Biochemist: What surface does this minibinder cover on its target, the Anatolevirus tail assembly chaperone?

The target sequence is MAMATKTDKTDEYDFDAWSDSDEEKAIEAVATSIKVPHIIVENSFVGRFPSGQIVKVPLRVPVEIADIADQETNPVDQLRAILDKLGDKKATETILSQGLLETVAFANSYFMTIQKIAGASLPQSSGPLA

The starting binder is SYEELKRRAEDLKRRLREMRDRFLRMKAEEGRAMTYEEFKEALAEALEEAGLAEQVPLTEEAYEWLYVLAKINLMKFVEVFEPYLDRLVAAHA

Predicted structure:
Amino acid sequence: MAMATKTDKTDEYDFDAWSDSDEEKAIEAVATSIKVPHIIVENSFVGRFPSGQIVKVPLRVPVEIADIADQETNPVDQLRAILDKLGDKKATETILSQGLLETVAFANSYFMTIQKIAGASLPQSSGPLA
Amino acid sequence: SYEELKRRAEDLKRRLREMRDRFLRMKAEEGRAMTYEEFKEALAEALEEAGLAEQVPLTEEAYEWLYVLAKINLMKFVEVFEPYLDRLVAAHA
């Protein structure tokens, strides 16, 4: 048995000792464990799942692939449709093997990045760095 | 002037929301999705009618990115413009 806290505690649950503080800490720990950190390398959005597996999704997609994503109503299905149409069966299968909340977090981050890029594509009035 | 640019920016926001609503109705009521050319023409027209076509000269790449965003989440397409227009107005002050 893996002992994350290094305690000798038995497997019995103590419902009477559970406090609001215990719950807040437990919720935060679970929320932190579902994170999917990402980086952006040129045209690629690259995420690392808690499993250690890496998924790479292109940011620029042809307009006909965007039309396929339009047929779905949630970001996970949209991402799956994009990857499937790009022919990346390995990425699709990898994402489908992950936790639901991790996959939602990854898809939301991917589409937020596209939103930021679309905003950055608008003309800048005074940006020498642009 | 600042006041004129601000008024045009608010007009463009309104026109973009009307454009969004038209495309939502097209999908929901007519059973078809907008095309890239329909999107590009509608966005260019909104810019022209708001008097901002010269202030916001979109490149072909910008039209493509905005289209991709609109296909993914049409609500987010409009939301990209609002902070941008606020910055454009602020820079003119």

Structural biologist: It covers two adjoining stretches of the target. One, from L59 to D70, mixes hydrophobic and charged residues; the other is a largely nonpolar helix from F111, leading into a loop at L122 and P123. The binder mainly uses its third and fourth helices. Every structure and binding outcome here is computed, and none is measured.

Biochemist: Suppose the binder carries K27→R + L69→A + K71→R. Is it a poorer binder?

Structural biologist: Yes, it is predicted to be poorer. Both arginines keep the salt bridges, but position 27 loses its hydrogen bond to the backbone of target D70. Alanine leaves target Q115 and only grazes A118, so lost packing may contribute. The starting design remains our template, the best so far.

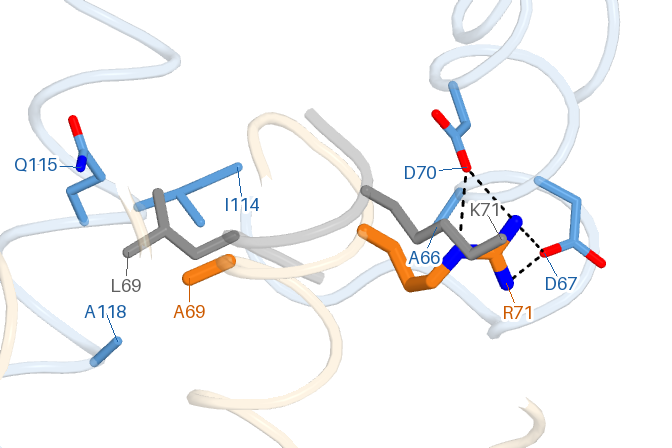
K71→R and L69→A near target D67, D70, Q115 and A118, with old side chains gray, new ones orange and target residues blue. The close-ups each come from a single predicted structure, whose polar contacts are dashed; the text counts only contacts that most of the models share.

Biochemist: Is it correct that L58→A + Y67→F + I72→A outperforms the template?

Structural biologist: No, it is predicted to fall far short, with no reliable bound arrangement. In the template, these residues touch target P123, V63, F111 and I114, and the tyrosine hydrogen-bonds to D67. Trimming all three probably removes too much support.

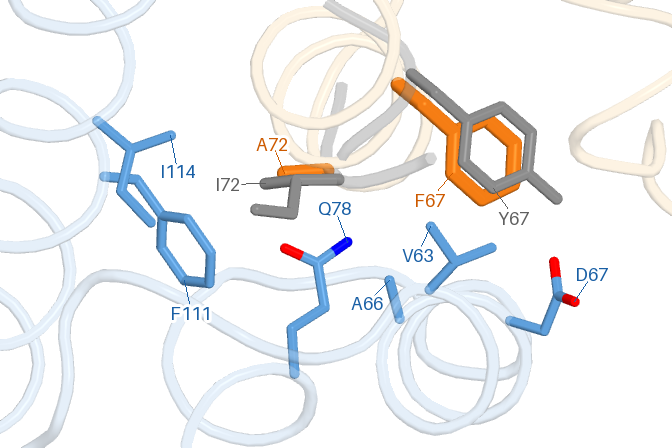
Y67→F and I72→A near target V63, D67, F111 and I114.

Biochemist: Does K71→V + I72→Y + K76→W improve binding?

Structural biologist: No, predicted binding is much worse. Valine gives up the salt bridges to target D67 and D70, and tyrosine trades target I114 for I82. Tryptophan adds contact with target F111, apparently without compensating.

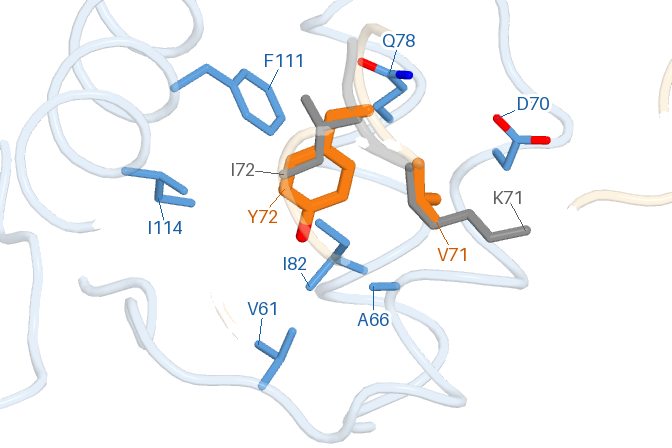
I72→Y and K71→V near target A66, D70, I82 and F111.

Biochemist: How does K27→F + P57→I + I72→Y change binding?

Structural biologist: It sharply erodes predicted binding. Phenylalanine cannot form the salt bridge to target D70, isoleucine hardly reaches target P123, and tyrosine again loses target I114. Binder L66 also leaves target L122.

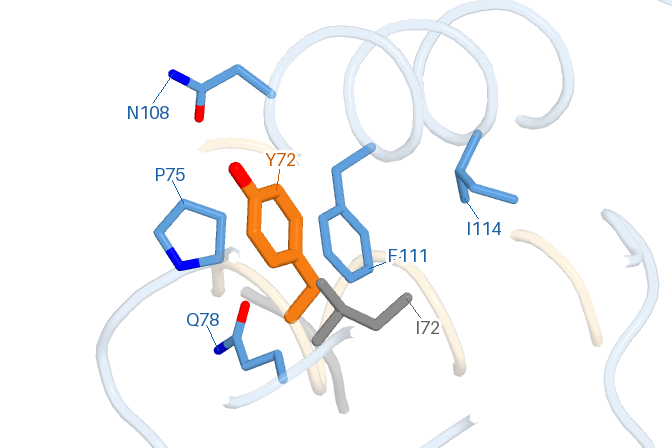
I72→Y near target P75, Q78, F111 and I114.

Biochemist: Suppose we have only P57→M + I72→Y. Is that poorer than the template?

Structural biologist: Yes, poorer in the prediction, though less severely. Tyrosine now keeps target F111 and I114 and adds neighbours, but methionine only brushes P123, and binder L66 again leaves target L122. Proline's rigidity may help position the binder's loop.

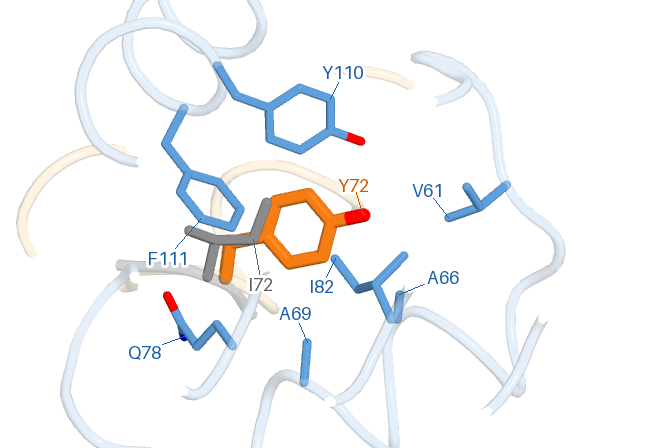
I72→Y near target A66, A69, I82 and F111.

Biochemist: Is it correct that E61→D + L69→T beats the template?

Structural biologist: Correct, it is predicted to outperform it. The shorter aspartate keeps the salt bridge to target R60. Threonine stays against target Q115 but leaves A118, which binder V80 now touches. A smaller, partly polar side chain may suit the spot beside that glutamine. This mutant becomes the template.

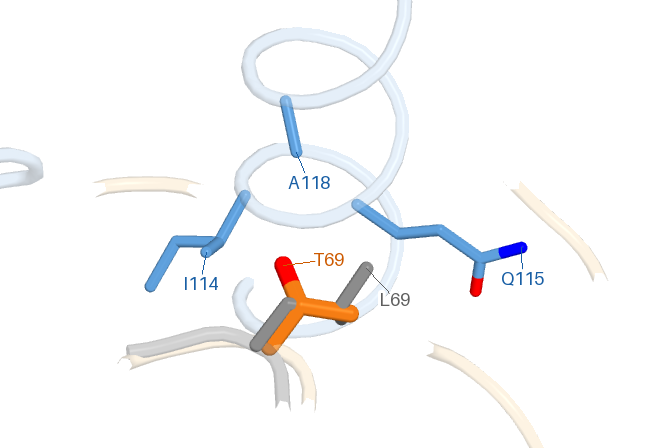
L69→T near target I114, Q115 and A118.

Biochemist: Does Y84→L + L88→Y improve binding?

Structural biologist: No, it makes predicted binding far worse. Binder Y84 lies against target L122 and P123 and hydrogen-bonds to the P123 backbone. Leucine keeps L122 and reaches G119, but loses both links to P123. The new tyrosine at 88 merely skims that loop.

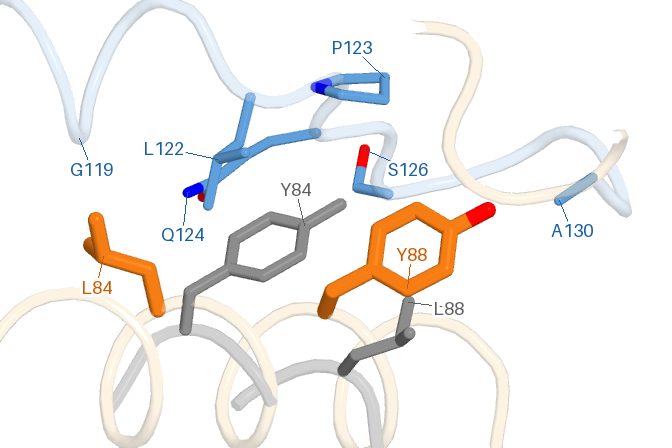
Y84→L and L88→Y near target G119, L122, P123 and Q124.

Biochemist: What does S1→N + Y84→R do?

Structural biologist: It greatly weakens predicted binding, and the contacts don't readily explain why. Position 1 hardly touches the target to begin with, while arginine preserves the tyrosine's contacts and adds others, although binder T69 leaves target Q115. Perhaps a flexible, charged chain replaces a rigid ring poorly.

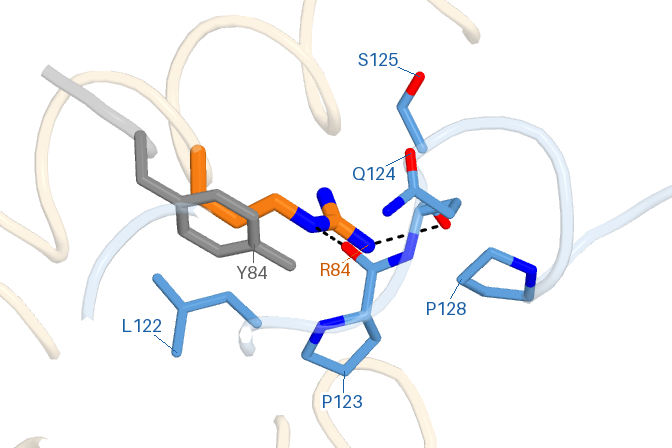
Y84→R near target L122, P123, Q124 and S125.

Biochemist: Suppose Y36→I + A62→L + F81→L are present. Does the binder suffer?

Structural biologist: Yes, it is predicted to bind less well. The three positions keep their respective target partners, V63, S121 and L122, and leucine 62 also reaches L122. Binder T69 loses target Q115, so the reshaped side chains may shift the fit, but the cause is unclear.

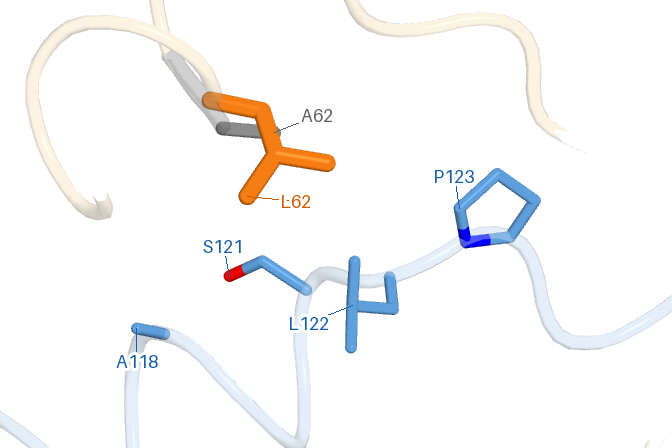
A62→L near target A118, S121 and L122.

Biochemist: Is it correct that W65→L + I72→F + E79→D outperforms the template?

Structural biologist: No, it is predicted to underperform badly. Binder W65 spans both target stretches, touching L59, R60, I114, I117 and A118; leucine reaches only the last two. Both salt bridges to target R60 vanish too. Phenylalanine keeps its hydrophobic partners but loses the backbone hydrogen bond to target Q78, while position 79 stays marginal.

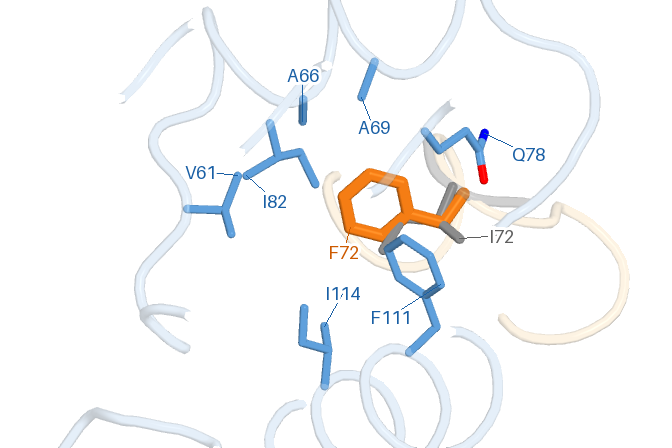
I72→F near target Q78, I82, F111 and I114.

Biochemist: Does V56→F + Y67→L help?

Structural biologist: No, modelled binding is much worse. The bulky phenylalanine scarcely meets target P123, and neighbouring binder P57 loses it too, suggesting a displaced loop. Leucine still touches target V63 but has no hydroxyl for D67.

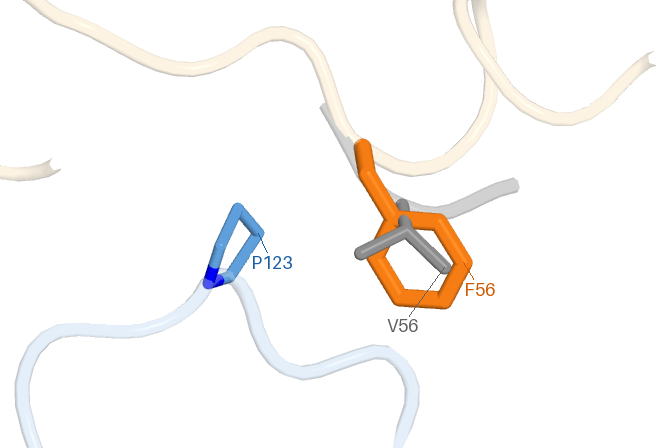
V56→F near target P123.

Biochemist: Briefly, how does K27→E + K71→F affect binding?

Structural biologist: It erodes predicted binding severely. Both lysines form salt bridges to the target's acidic patch at D67 and D70. Phenylalanine lies there without supplying charge, while glutamate puts a negative charge near D70, probably turning attraction into repulsion.

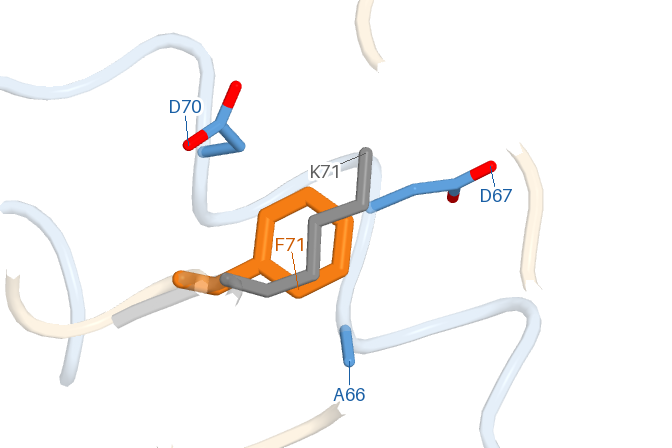
K71→F near target A66, D67 and D70.

Biochemist: Suppose we take Q55→H + V56→Q + L66→A. Is the binder poorer?

Structural biologist: Yes, far poorer by prediction. Histidine keeps target L129, but glutamine retains little contact with P123, and alanine no longer reaches L122. Binder P57 also leaves target P123, and binder Y84 loses its hydrogen bond there. That loop seems to need close, nonpolar partners.

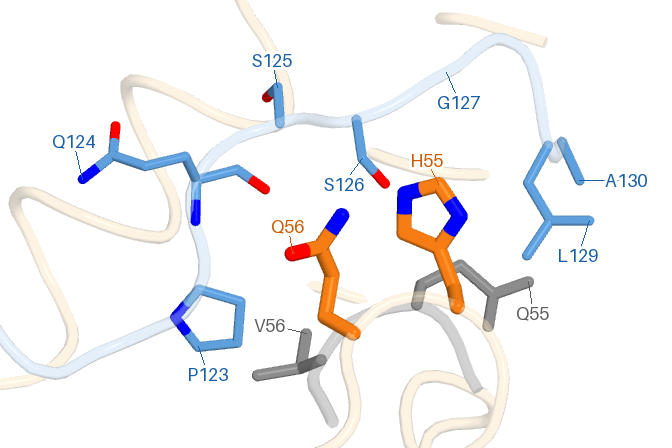
Q55→H and V56→Q near target P123, S125, S126 and L129.

Biochemist: Is it correct that D61→E + M75→N outperforms the template?

Structural biologist: No, predicted performance is on par. Either acid pairs with target R60, and position 75 has no lasting target contact. Since restoring glutamate seems to cost little, L69→T probably accounts for the earlier gain, though M75→N clouds the comparison. The template keeps D61 and M75.

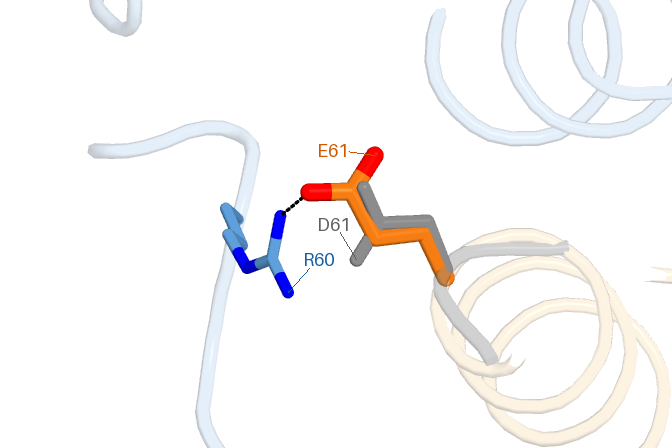
D61→E near target R60.

Biochemist: Does A33→D + E64→R + Y67→F improve binding?

Structural biologist: No, it is predicted to bind far worse. Aspartate brings a like charge close to target D70, arginine forfeits the salt bridge to target R60, and phenylalanine cannot hydrogen-bond to target D67. Mismatched charge on both sides is a plausible cause.

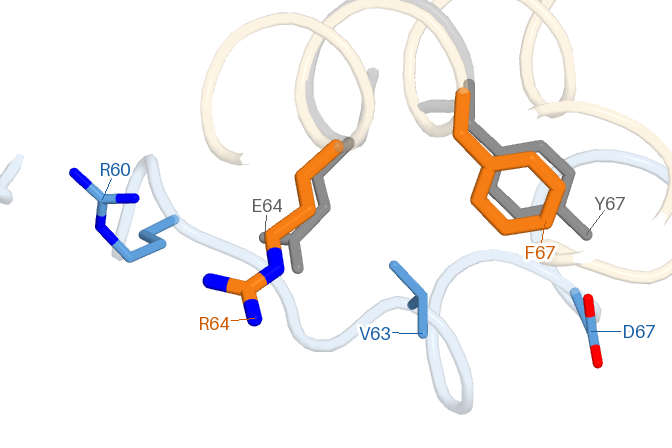
Y67→F and E64→R near target R60, V63 and D67.

Biochemist: What is the effect of K27→R + M34→P + Q55→A?

Structural biologist: It lowers predicted binding. Arginine keeps the salt bridge to target D70 but not the backbone hydrogen bond. Proline loses a faint contact with target D67, and alanine only grazes target L129, where glutamine sits snugly. These small losses may add up.

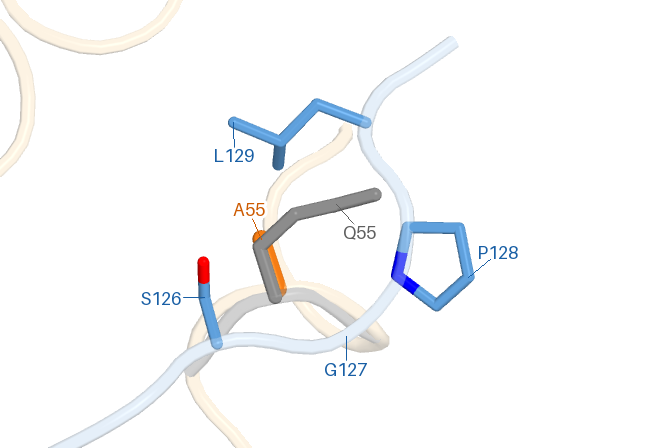
Q55→A near target S126, G127 and L129.

Biochemist: Suppose A62→K + L66→K are present. Is binding poorer?

Structural biologist: Yes, predicted binding is far poorer, and no convincing complex emerges. The original residues rest against target S121 and L122. Lysines there would probably crowd the interface and bury charge without an acidic partner.

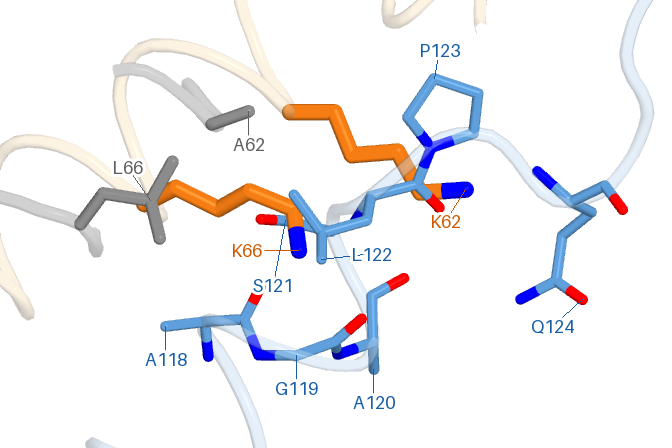
L66→K and A62→K, overlaid on the template's pose, near target A118, S121 and L122.

Biochemist: Is it correct that M26→L + K27→R + K71→M outperforms the template?

Structural biologist: Correct, it comes out ahead in predicted binding. Methionine gives up lysine's salt bridges but lies against target A66 and D67, and its backbone hydrogen-bonds to that of D70. Arginine maintains a salt bridge to target D70, while position 26 stays off the interface. Binder A33 now rests on target D70, V68 moves to target V61, and Y67 exchanges its hydrogen bond for contact with target A66. Closer packing may outweigh the lost charge, but no single substitution can be credited. This becomes the template.

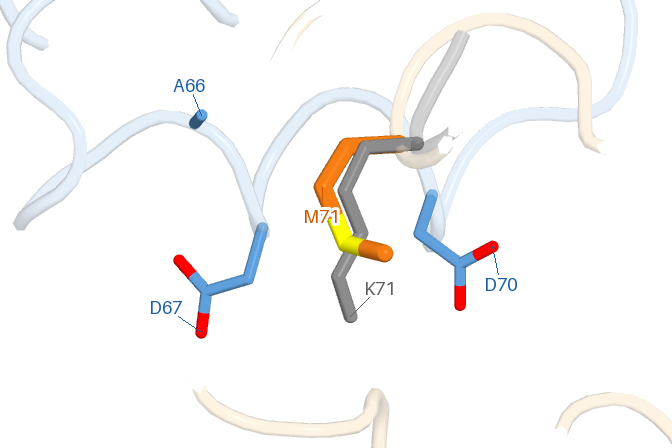
K71→M near target A66, D67 and D70.

Biochemist: Does A33→E + V56→I improve binding?

Structural biologist: No, predicted binding drops steeply. Isoleucine keeps target P123, and glutamate touches target I68 and A69 and hydrogen-bonds to the D70 backbone. However, binder M71 loses its own backbone bond there. Another acid beside that acidic patch may be unfavorable.

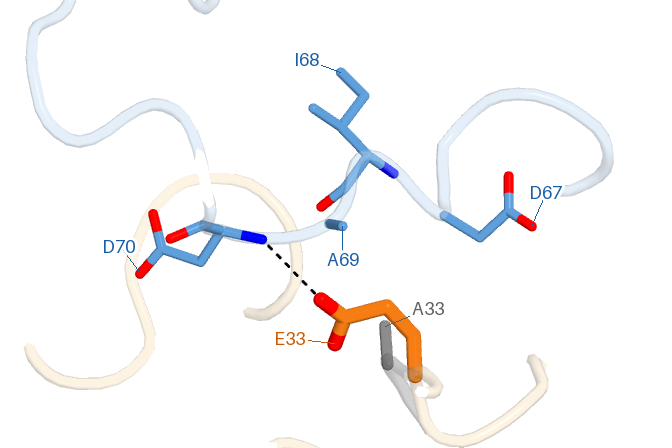
A33→E near target D67, I68, A69 and D70.

Biochemist: Which design is best overall?

Structural biologist: The one carrying M26→L + K27→R + E61→D + L69→T + K71→M. It is predicted to bind far better than the starting design, with a confidently modelled interface.

Its sequence is SYEELKRRAEDLKRRLREMRDRFLRLRAEEGRAMTYEEFKEALAEALEEAGLAEQVPLTEDAYEWLYVTAMINLMKFVEVFEPYLDRLVAAHA

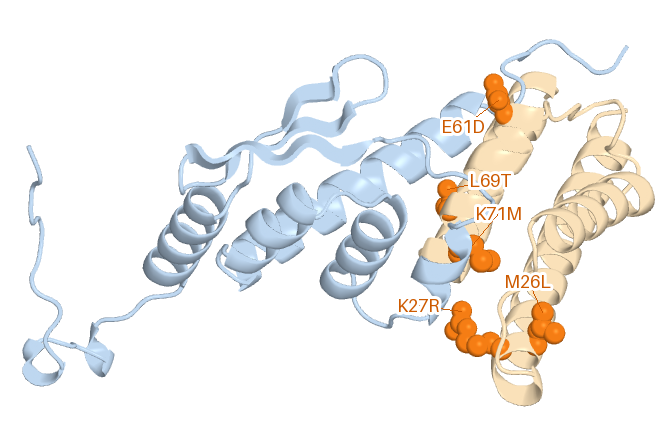
The final complex, with the target pale blue, the binder pale orange and side chains that differ from the start as orange spheres.

Biochemist: So what does this target want from a binder?

Structural biologist: The predictions favor a hydrophobic centre, with binder W65 spanning both target stretches, I72 against target F111 and I114, and the smaller T69 beside target Q115. For the target's loop at L122 and P123, they favor keeping binder V56, P57, L66, F81 and Y84, whose hydrogen bond reaches the backbone, with a small alanine at 62.

Around that centre, they favor acids at binder 61 and 64 facing target R60, a positive residue at 27 facing target D70, and tyrosine at 67 against target V63. Binder 71 can do without charge, at least as methionine alongside L26 and R27.

They disfavor acids at binder 27 or 33, a positive charge at 64, lysines at 62 and 66, aromatics at 72, and shrinking W65 or replacing Y84. Because these substitutions come in groups, each individual preference remains an inference.